A binder at this site must cover exposed valine, leucine and alanine side chains while accommodating the largely acidic residues around them. The target is an HTH crp-type domain-containing protein from an unclassified Synechococcus.

Target sequence: MKNNIWLVVRGMVKLGAVTVHGDELLLGLVGPGEPFAEHLSNVEAYDAVVLSDCDLLCLSMTDVQQTPELALAMMDAIAARYRQAESLLALLGLRRVEDRLRGFLELLAQDYGQPCEDGLRLNLRLTHQEIASALSTTRVTVTRVLVLLRDEGWL

Starting minibinder, 90 residues: MKPSSRRLNELLEELKKALKKNKNTDLAARILKALRKFRTHGGKDGSDIFDVIKSIKQDPDLDDDEKRPLIILIIIYMIRAGNGDIDDIN

In silico complex, binder last:
Amino acid sequence: MKNNIWLVVRGMVKLGAVTVHGDELLLGLVGPGEPFAEHLSNVEAYDAVVLSDCDLLCLSMTDVQQTPELALAMMDAIAARYRQAESLLALLGLRRVEDRLRGFLELLAQDYGQPCEDGLRLNLRLTHQEIASALSTTRVTVTRVLVLLRDEGWL
Amino acid sequence: MKPSSRRLNELLEELKKALKKNKNTDLAARILKALRKFRTHGGKDGSDIFDVIKSIKQDPDLDDDEKRPLIILIIIYMIRAGNGDIDDIN
Repeated sequence: MKNNIWLVVRGMVKLGAVTVHGDELLLGLVGPGEPFAEHLSNVEAYDAVVLSDCDLLCLSMTDVQQTPELALAMMDAIAARYRQAESLLALLGLRRVEDRLRGFLELLAQDYGQPCEDGLRLNLRLTHQEIASALSTTRVTVTRVLVLLRDEGWL
Repeated sequence: MKPSSRRLNELLEELKKALKKNKNTDLAARILKALRKFRTHGGKDGSDIFDVIKSIKQDPDLDDDEKRPLIILIIIYMIRAGNGDIDDIN
């Protein structure tokens, strides 16, 4: 079987990994019109998890390579995945969890969210534990910082 | 310099031309409706697109040489609309 690229048509996929110490990492989120593939990653414990009801299409690399307009569209879509991955990595460089959480929520809102005025509601339905894993912190810290951001009026 | 992206409207017109050769006007209407819905929802709801792709694959009035280009155009449209692809000049 040749290397395949998956394309999300409906729903969301979470790309994750587990470190040698058992910590979960977020590698990315993949929404409609966006691709993912195991062969685009060197992470050994790579895992793709469906977050909601999903419809996926499987495209062969041969078909993509033989169809120039599809290859160009795919290249732009992979570039967007690259930009998201770099944005997530940059967040981990911030020393304060509050700053990491603000940046994470802004990234989600820009890419996937319709934020609710009365609170944080993301179409992704991420738990506080999943957010904590993405930001290399604890669920308790995420909960506390979310309260602080709400009290400050940022949320 | 990056290659210029194809505009969604040009893809839609190409789809309409391909569908005019098809006597199944009900399928054509469903395809166009699904693509418009996907675009107006910012590329975030593709449930109708998946269904129309299945309908194209199963259409007895299309041969394989007609099905494949239609499905590819729909996929390209979906990728461009899901990427927030651009009608504006940069």

All structures and changes in binding here are computed, not measured. At the start, binder helix 3 lies against the target's strands, while helix 4 spans both strands and helices.

Trial 1. If the binder takes on Arg80Ala, its engagement with the target will likely be preserved. The helix 4 arginine rests on target Ala73 and forms a salt bridge with target Asp76, while alanine holds neither. Binder Arg6 also loses its bridge to target Glu69, and binder Ile76 picks up Ala73. Those bridges appear dispensable here. The starting design stays.

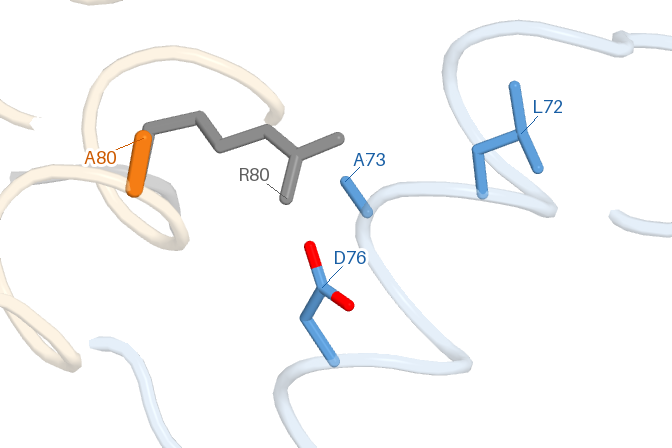
Arg80Ala beside target Leu72, Ala73 and Asp76, with the old side chain gray, the new one orange and target residues blue. Here and below, any dashes link polar atoms that lie close in one sampled model; only those that persist from model to model count as bonds in the text.

Trial 2. The binder with Glu14Arg and Phe50Ile is predicted to outbind the starting design. On helix 1, Glu14 puts a negative charge near target Glu69; arginine makes a salt bridge there, taking over from binder Arg6. On helix 3, Ile50 keeps phenylalanine's contacts with target Val9, Asp55 and Leu57, and binder Ile53 now reaches Leu57. Turning repulsion into attraction plausibly helps, though neither replacement is isolated. Both carry forward.

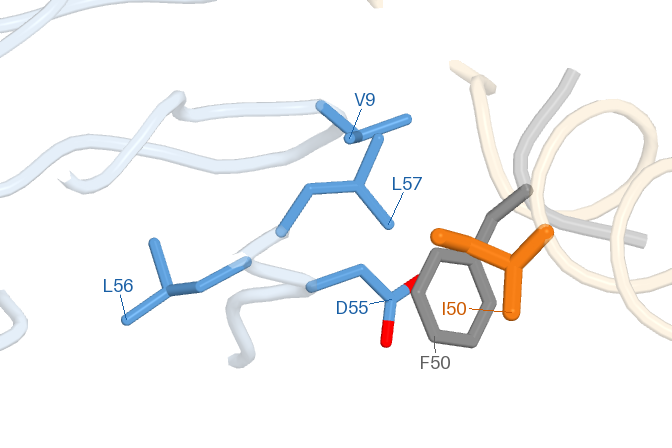
Phe50Ile with target Val9, Asp55 and Leu57.

Trial 3. Gly46Thr and Arg68Phe likely make a looser binder than the best design so far. The loop threonine gains a hydrogen bond to the backbone of target Val9, which glycine only grazes. Phenylalanine, however, forfeits arginine's salt bridge with target Asp63, and binder Ile72 leaves target Thr67. The losses may outweigh the new bond, and the pair is dropped.

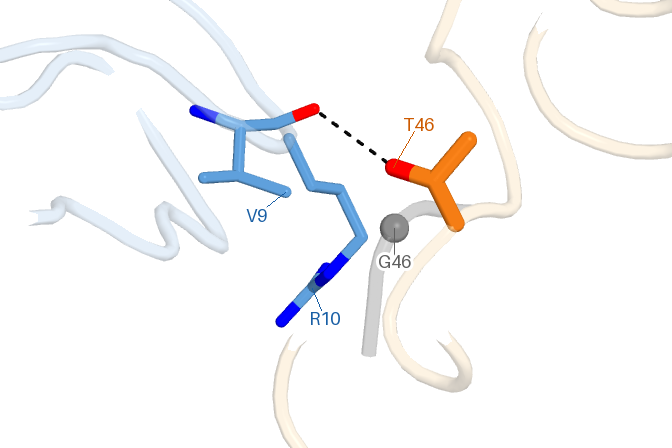
Gly46Thr beside target Val9 and Arg10.

Trial 4. With Arg14Glu, Phe38Met, Lys44Glu and Ile76Arg, engagement is expected to be severely impaired. Binder positions 14, 38 and 44 lose target Glu69, Pro32 and Gln114, respectively. Arg76 stays against target Glu69 but gives up isoleucine's contact with target Leu70, a nonpolar neighbour that may suit a charged group poorly. Blame cannot be apportioned, and none is kept.

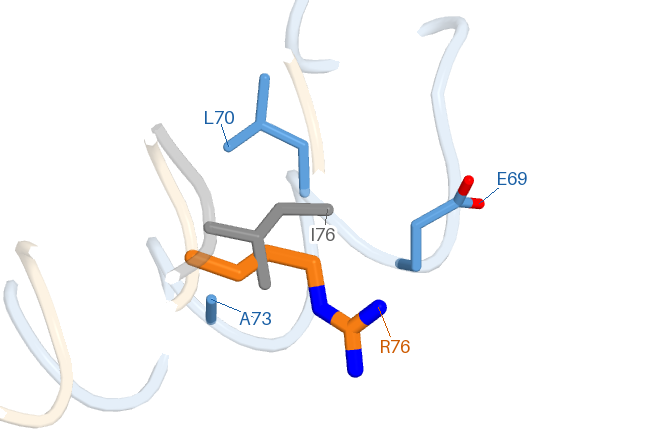
Ile76Arg with target Glu69, Leu70 and Ala73.

Trial 5. The binder with Leu11Phe, Phe38Leu, Ile49Val and Ile50Val is predicted to underperform the best design so far. Position 11 skims target Glu69 either way. The other three side chains shrink: Leu38 loses target Pro32, Val49 loses a faint touch on target Val9, and Val50 loses target Asp55. Thinner packing is a reasonable explanation, and the set is discarded.

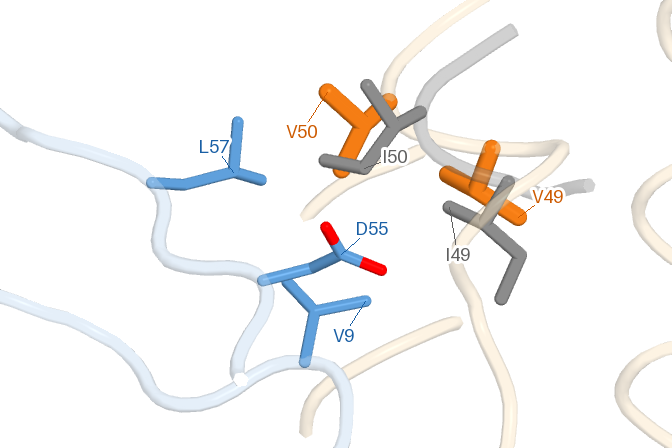
Ile50Val and Ile49Val with target Val9, Asp55 and Leu57.

Trial 6. Arg14Asn, Lys44Ile, Arg68Lys and Ile79Tyr likely make a far looser binder. The variant cannot be placed reliably on the target, so its contacts are unknown. Asparagine lacks the charge that pairs with target Glu69, and tyrosine may be too bulky where Ile79 meets target Leu7 and Ala73, but both explanations are conjecture. The best design so far stands.

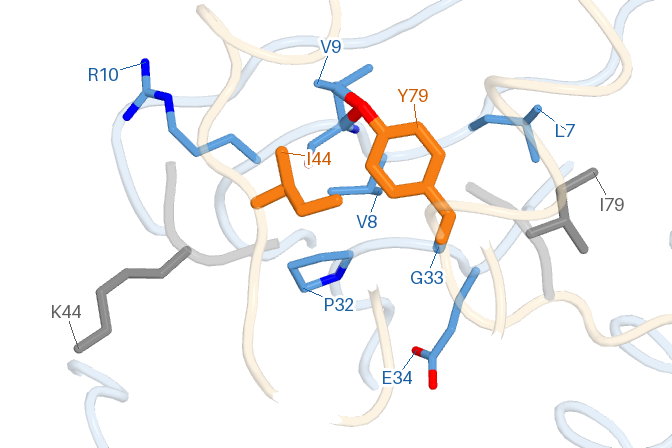
Ile79Tyr and Lys44Ile, drawn with target Leu7 through Arg10 and Pro32 through Glu34.

Trial 7. If the binder takes on Arg80Ile, its engagement is expected to be enhanced. Isoleucine only brushes target Ala73 and cannot form a salt bridge with target Asp76, but binder Arg7 now supplies one. Alanine at position 80 brings neither that handover nor a gain, so the benefit may be indirect and involve more than removing arginine. Ile80 carries forward.

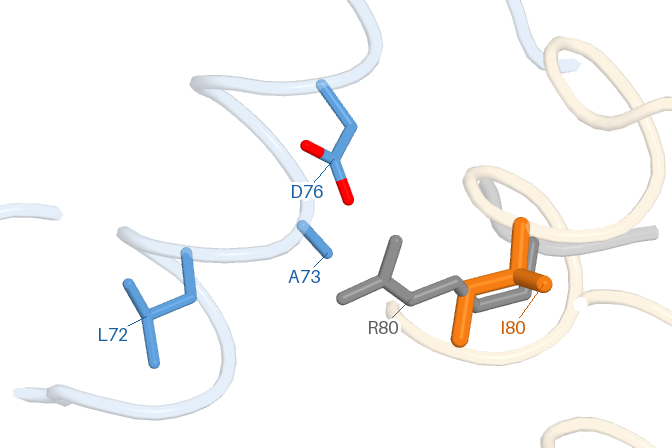
Arg80Ile beside target Leu72, Ala73 and Asp76.

Trial 8. In the prediction, the binder with Ile50Leu and Ile75Thr underperforms the best design so far. Leu50 loses target Leu57, and binder Ile49 slips off target Val9. On helix 4, Thr75 still touches target Leu59 but is more polar. Either altered branching or added polarity could disturb this hydrophobic patch. Neither replacement is kept.

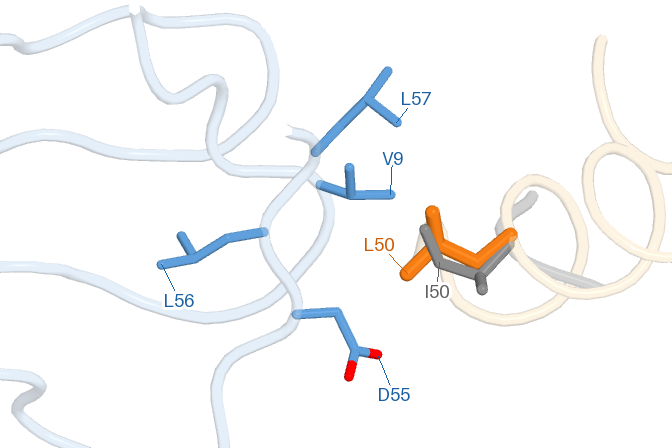
Ile50Leu with target Val9, Asp55 and Leu57.

Trial 9. Ile71Phe likely makes the binder looser. Neither side chain at this helix 4 position holds a lasting contact with the target, yet binder Ile50 loses target Leu57. The larger ring may shift the binder's own packing and so disturb the interface indirectly. Ile71 stays.

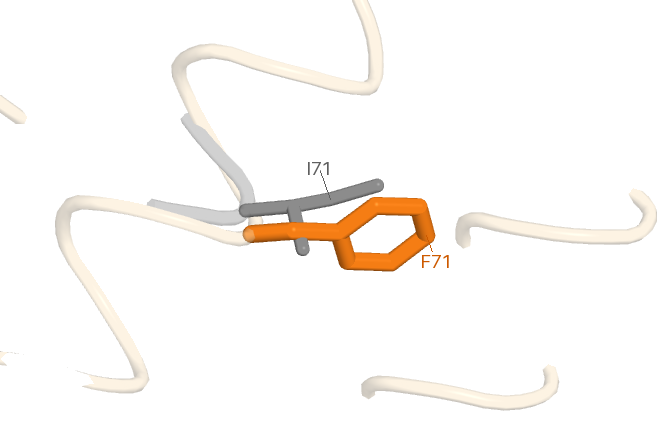
Ile71Phe, with no target residue near enough to draw.

Trial 10. With Arg7Leu and Phe38Ile, engagement is predicted to be impaired. Leucine cannot maintain the salt bridge to target Asp76, and Ile38 on helix 2 loses target Pro32, as methionine and leucine do. Aromatic rings pack well against proline, which may explain that pattern. A new contact between binder Met78 and target Leu7 apparently does not compensate, and both replacements are dropped.

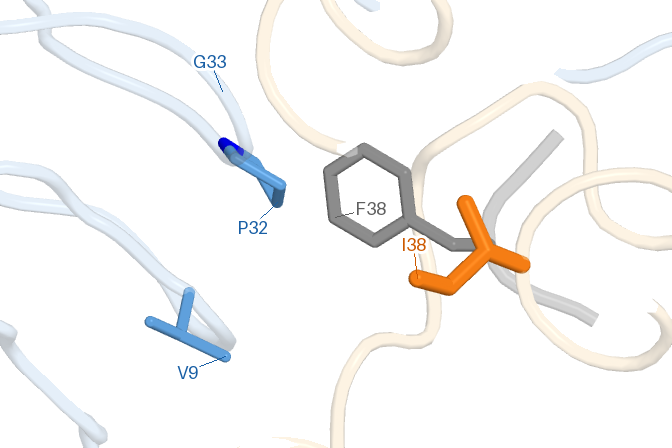
Phe38Ile with target Val9, Pro32 and Gly33.

Trial 11. The binder with Lys44Ala and Ile80Gln is expected to underperform the best design so far. The loop lysine rests on target Pro32 in this design, whereas alanine has no stable partner. Gln80 loses the light touch on target Ala73. Binder Arg7 also releases target Asp76, and binder Asn83 loses its hydrogen bond to target Gly33, so the cost may be spread across the interface. Neither is retained.

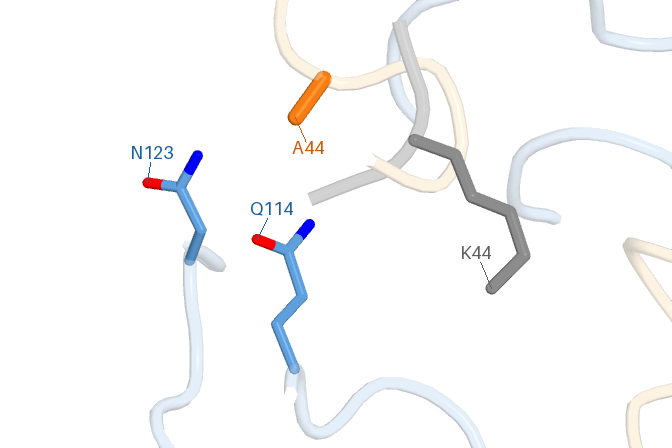
Lys44Ala with target Gln114 and Asn123, the old binder overlaid on the new pose.

Trial 12. Arg39Asn, Ile50Ala, Ile79Leu and Gly82Arg are predicted to make a tighter binder. Where glycine scarcely meets the target, Arg82 lies along target Gly33 and Glu34, forms a salt bridge with Glu34 and hydrogen-bonds to the backbone of target Asp111. Leu79 keeps target Leu7 and Ala73 and adds Met74. Ala50 trades target Val9 and Leu57 for Arg10, while binder Ile53 takes up Val9. Position 39 has no firm contact either way.

Binder Lys44 also gains hydrogen bonds to target Gly113 and Gln114, although binder Arg7 loses its bridge. The added reach of helix 4 is a plausible source of the gain, but no single replacement can claim it. All four carry forward.

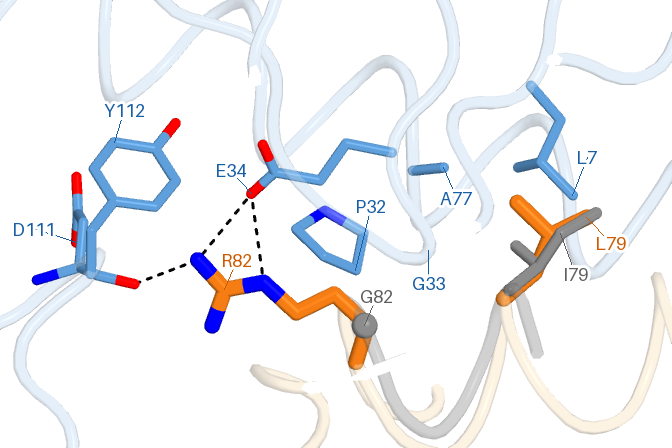
Ile79Leu and Gly82Arg with target Leu7, Gly33, Glu34 and Asp111.

Trial 13. If the binder takes on Lys54Arg and Ile86Leu, its engagement will likely be preserved. Arg54 on helix 3 keeps lysine's salt bridge with target Asp55, suggesting that either positive group serves. In the terminal loop, Leu86 loses a backbone hydrogen bond and most contact with target Asp76, at little apparent cost. The best design so far is unchanged.

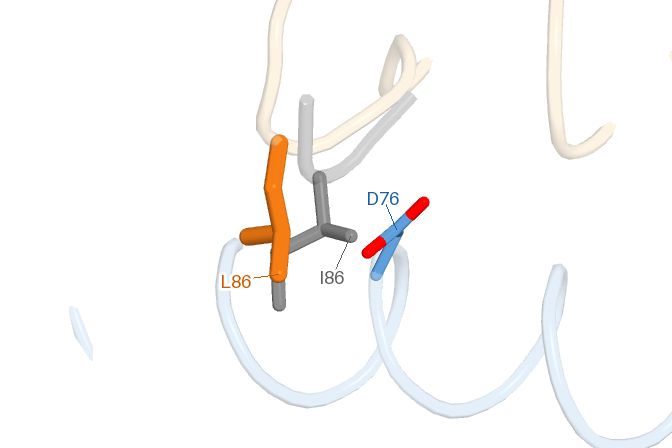
Ile86Leu beside target Asp76.

Trial 14. The binder with Ile75Ser roughly matches the best design so far in predicted binding. Serine keeps target Leu59 but loses target Leu7 and Leu57. Binder Ile71 now meets Leu57, which may explain why a small polar residue is tolerated among leucines. Ile75 stays.

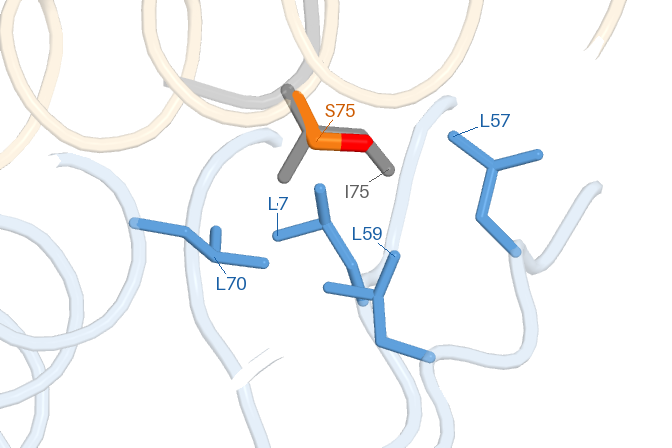
Ile75Ser with target Leu7, Leu57, Leu59 and Leu70.

Trial 15. Ser47Asp and Asn83Gln likely make the binder neither tighter nor looser. Position 47 exchanges a backbone hydrogen bond with target Arg10 for packing against it. Gln83 keeps target Ala77 but loses target Ala80 and the hydrogen bond to Gly33. The contacts do not explain why these losses cost so little. Neither replacement is adopted.

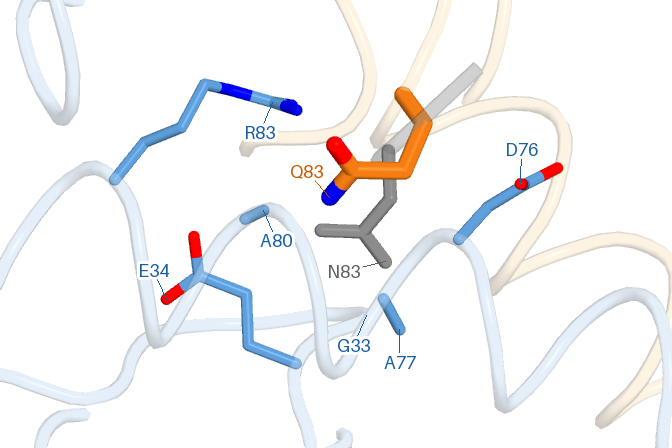
Asn83Gln with target Gly33, Ala77 and Ala80.

The overall best is the design from trial 12, predicted to bind far better than the start, with a confidently modelled interface. It carries Glu14Arg, Arg39Asn, Phe50Ala, Ile79Leu, Arg80Ile and Gly82Arg.

Final sequence: MKPSSRRLNELLERLKKALKKNKNTDLAARILKALRKFNTHGGKDGSDIADVIKSIKQDPDLDDDEKRPLIILIIIYMLIARNGDIDDIN

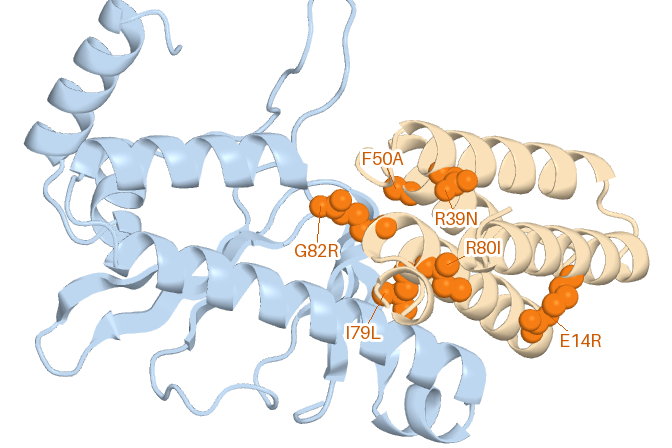
The final complex, with the target pale blue, the binder pale orange and side chains that differ from the start as orange spheres.

The predictions favor a nonpolar centre edged with positive charge. Binder Ile49, Ile53, Ile75, Ile76, Met78 and Leu79 cover the target's patch around Leu7, Val9, Leu57 and Leu70. Around them, binder Arg14, Lys54, Arg68 and Arg82 pair with target Glu69, Asp55, Asp63 and Glu34, respectively, while binder Phe38 meets target Pro32 and binder Lys44 bonds to the target's backbone. Binder position 80 does better with isoleucine than with arginine or alanine, and positions 50 and 75 can be small, apparently when neighbours cover for them.

The predictions argue against phenylalanine at binder position 71. More tentatively, since these replacements come in groups, they discourage removing positive charge at binder positions 14, 44 or 68, losing the ring at 38, and placing arginine at 76 or tyrosine at 79.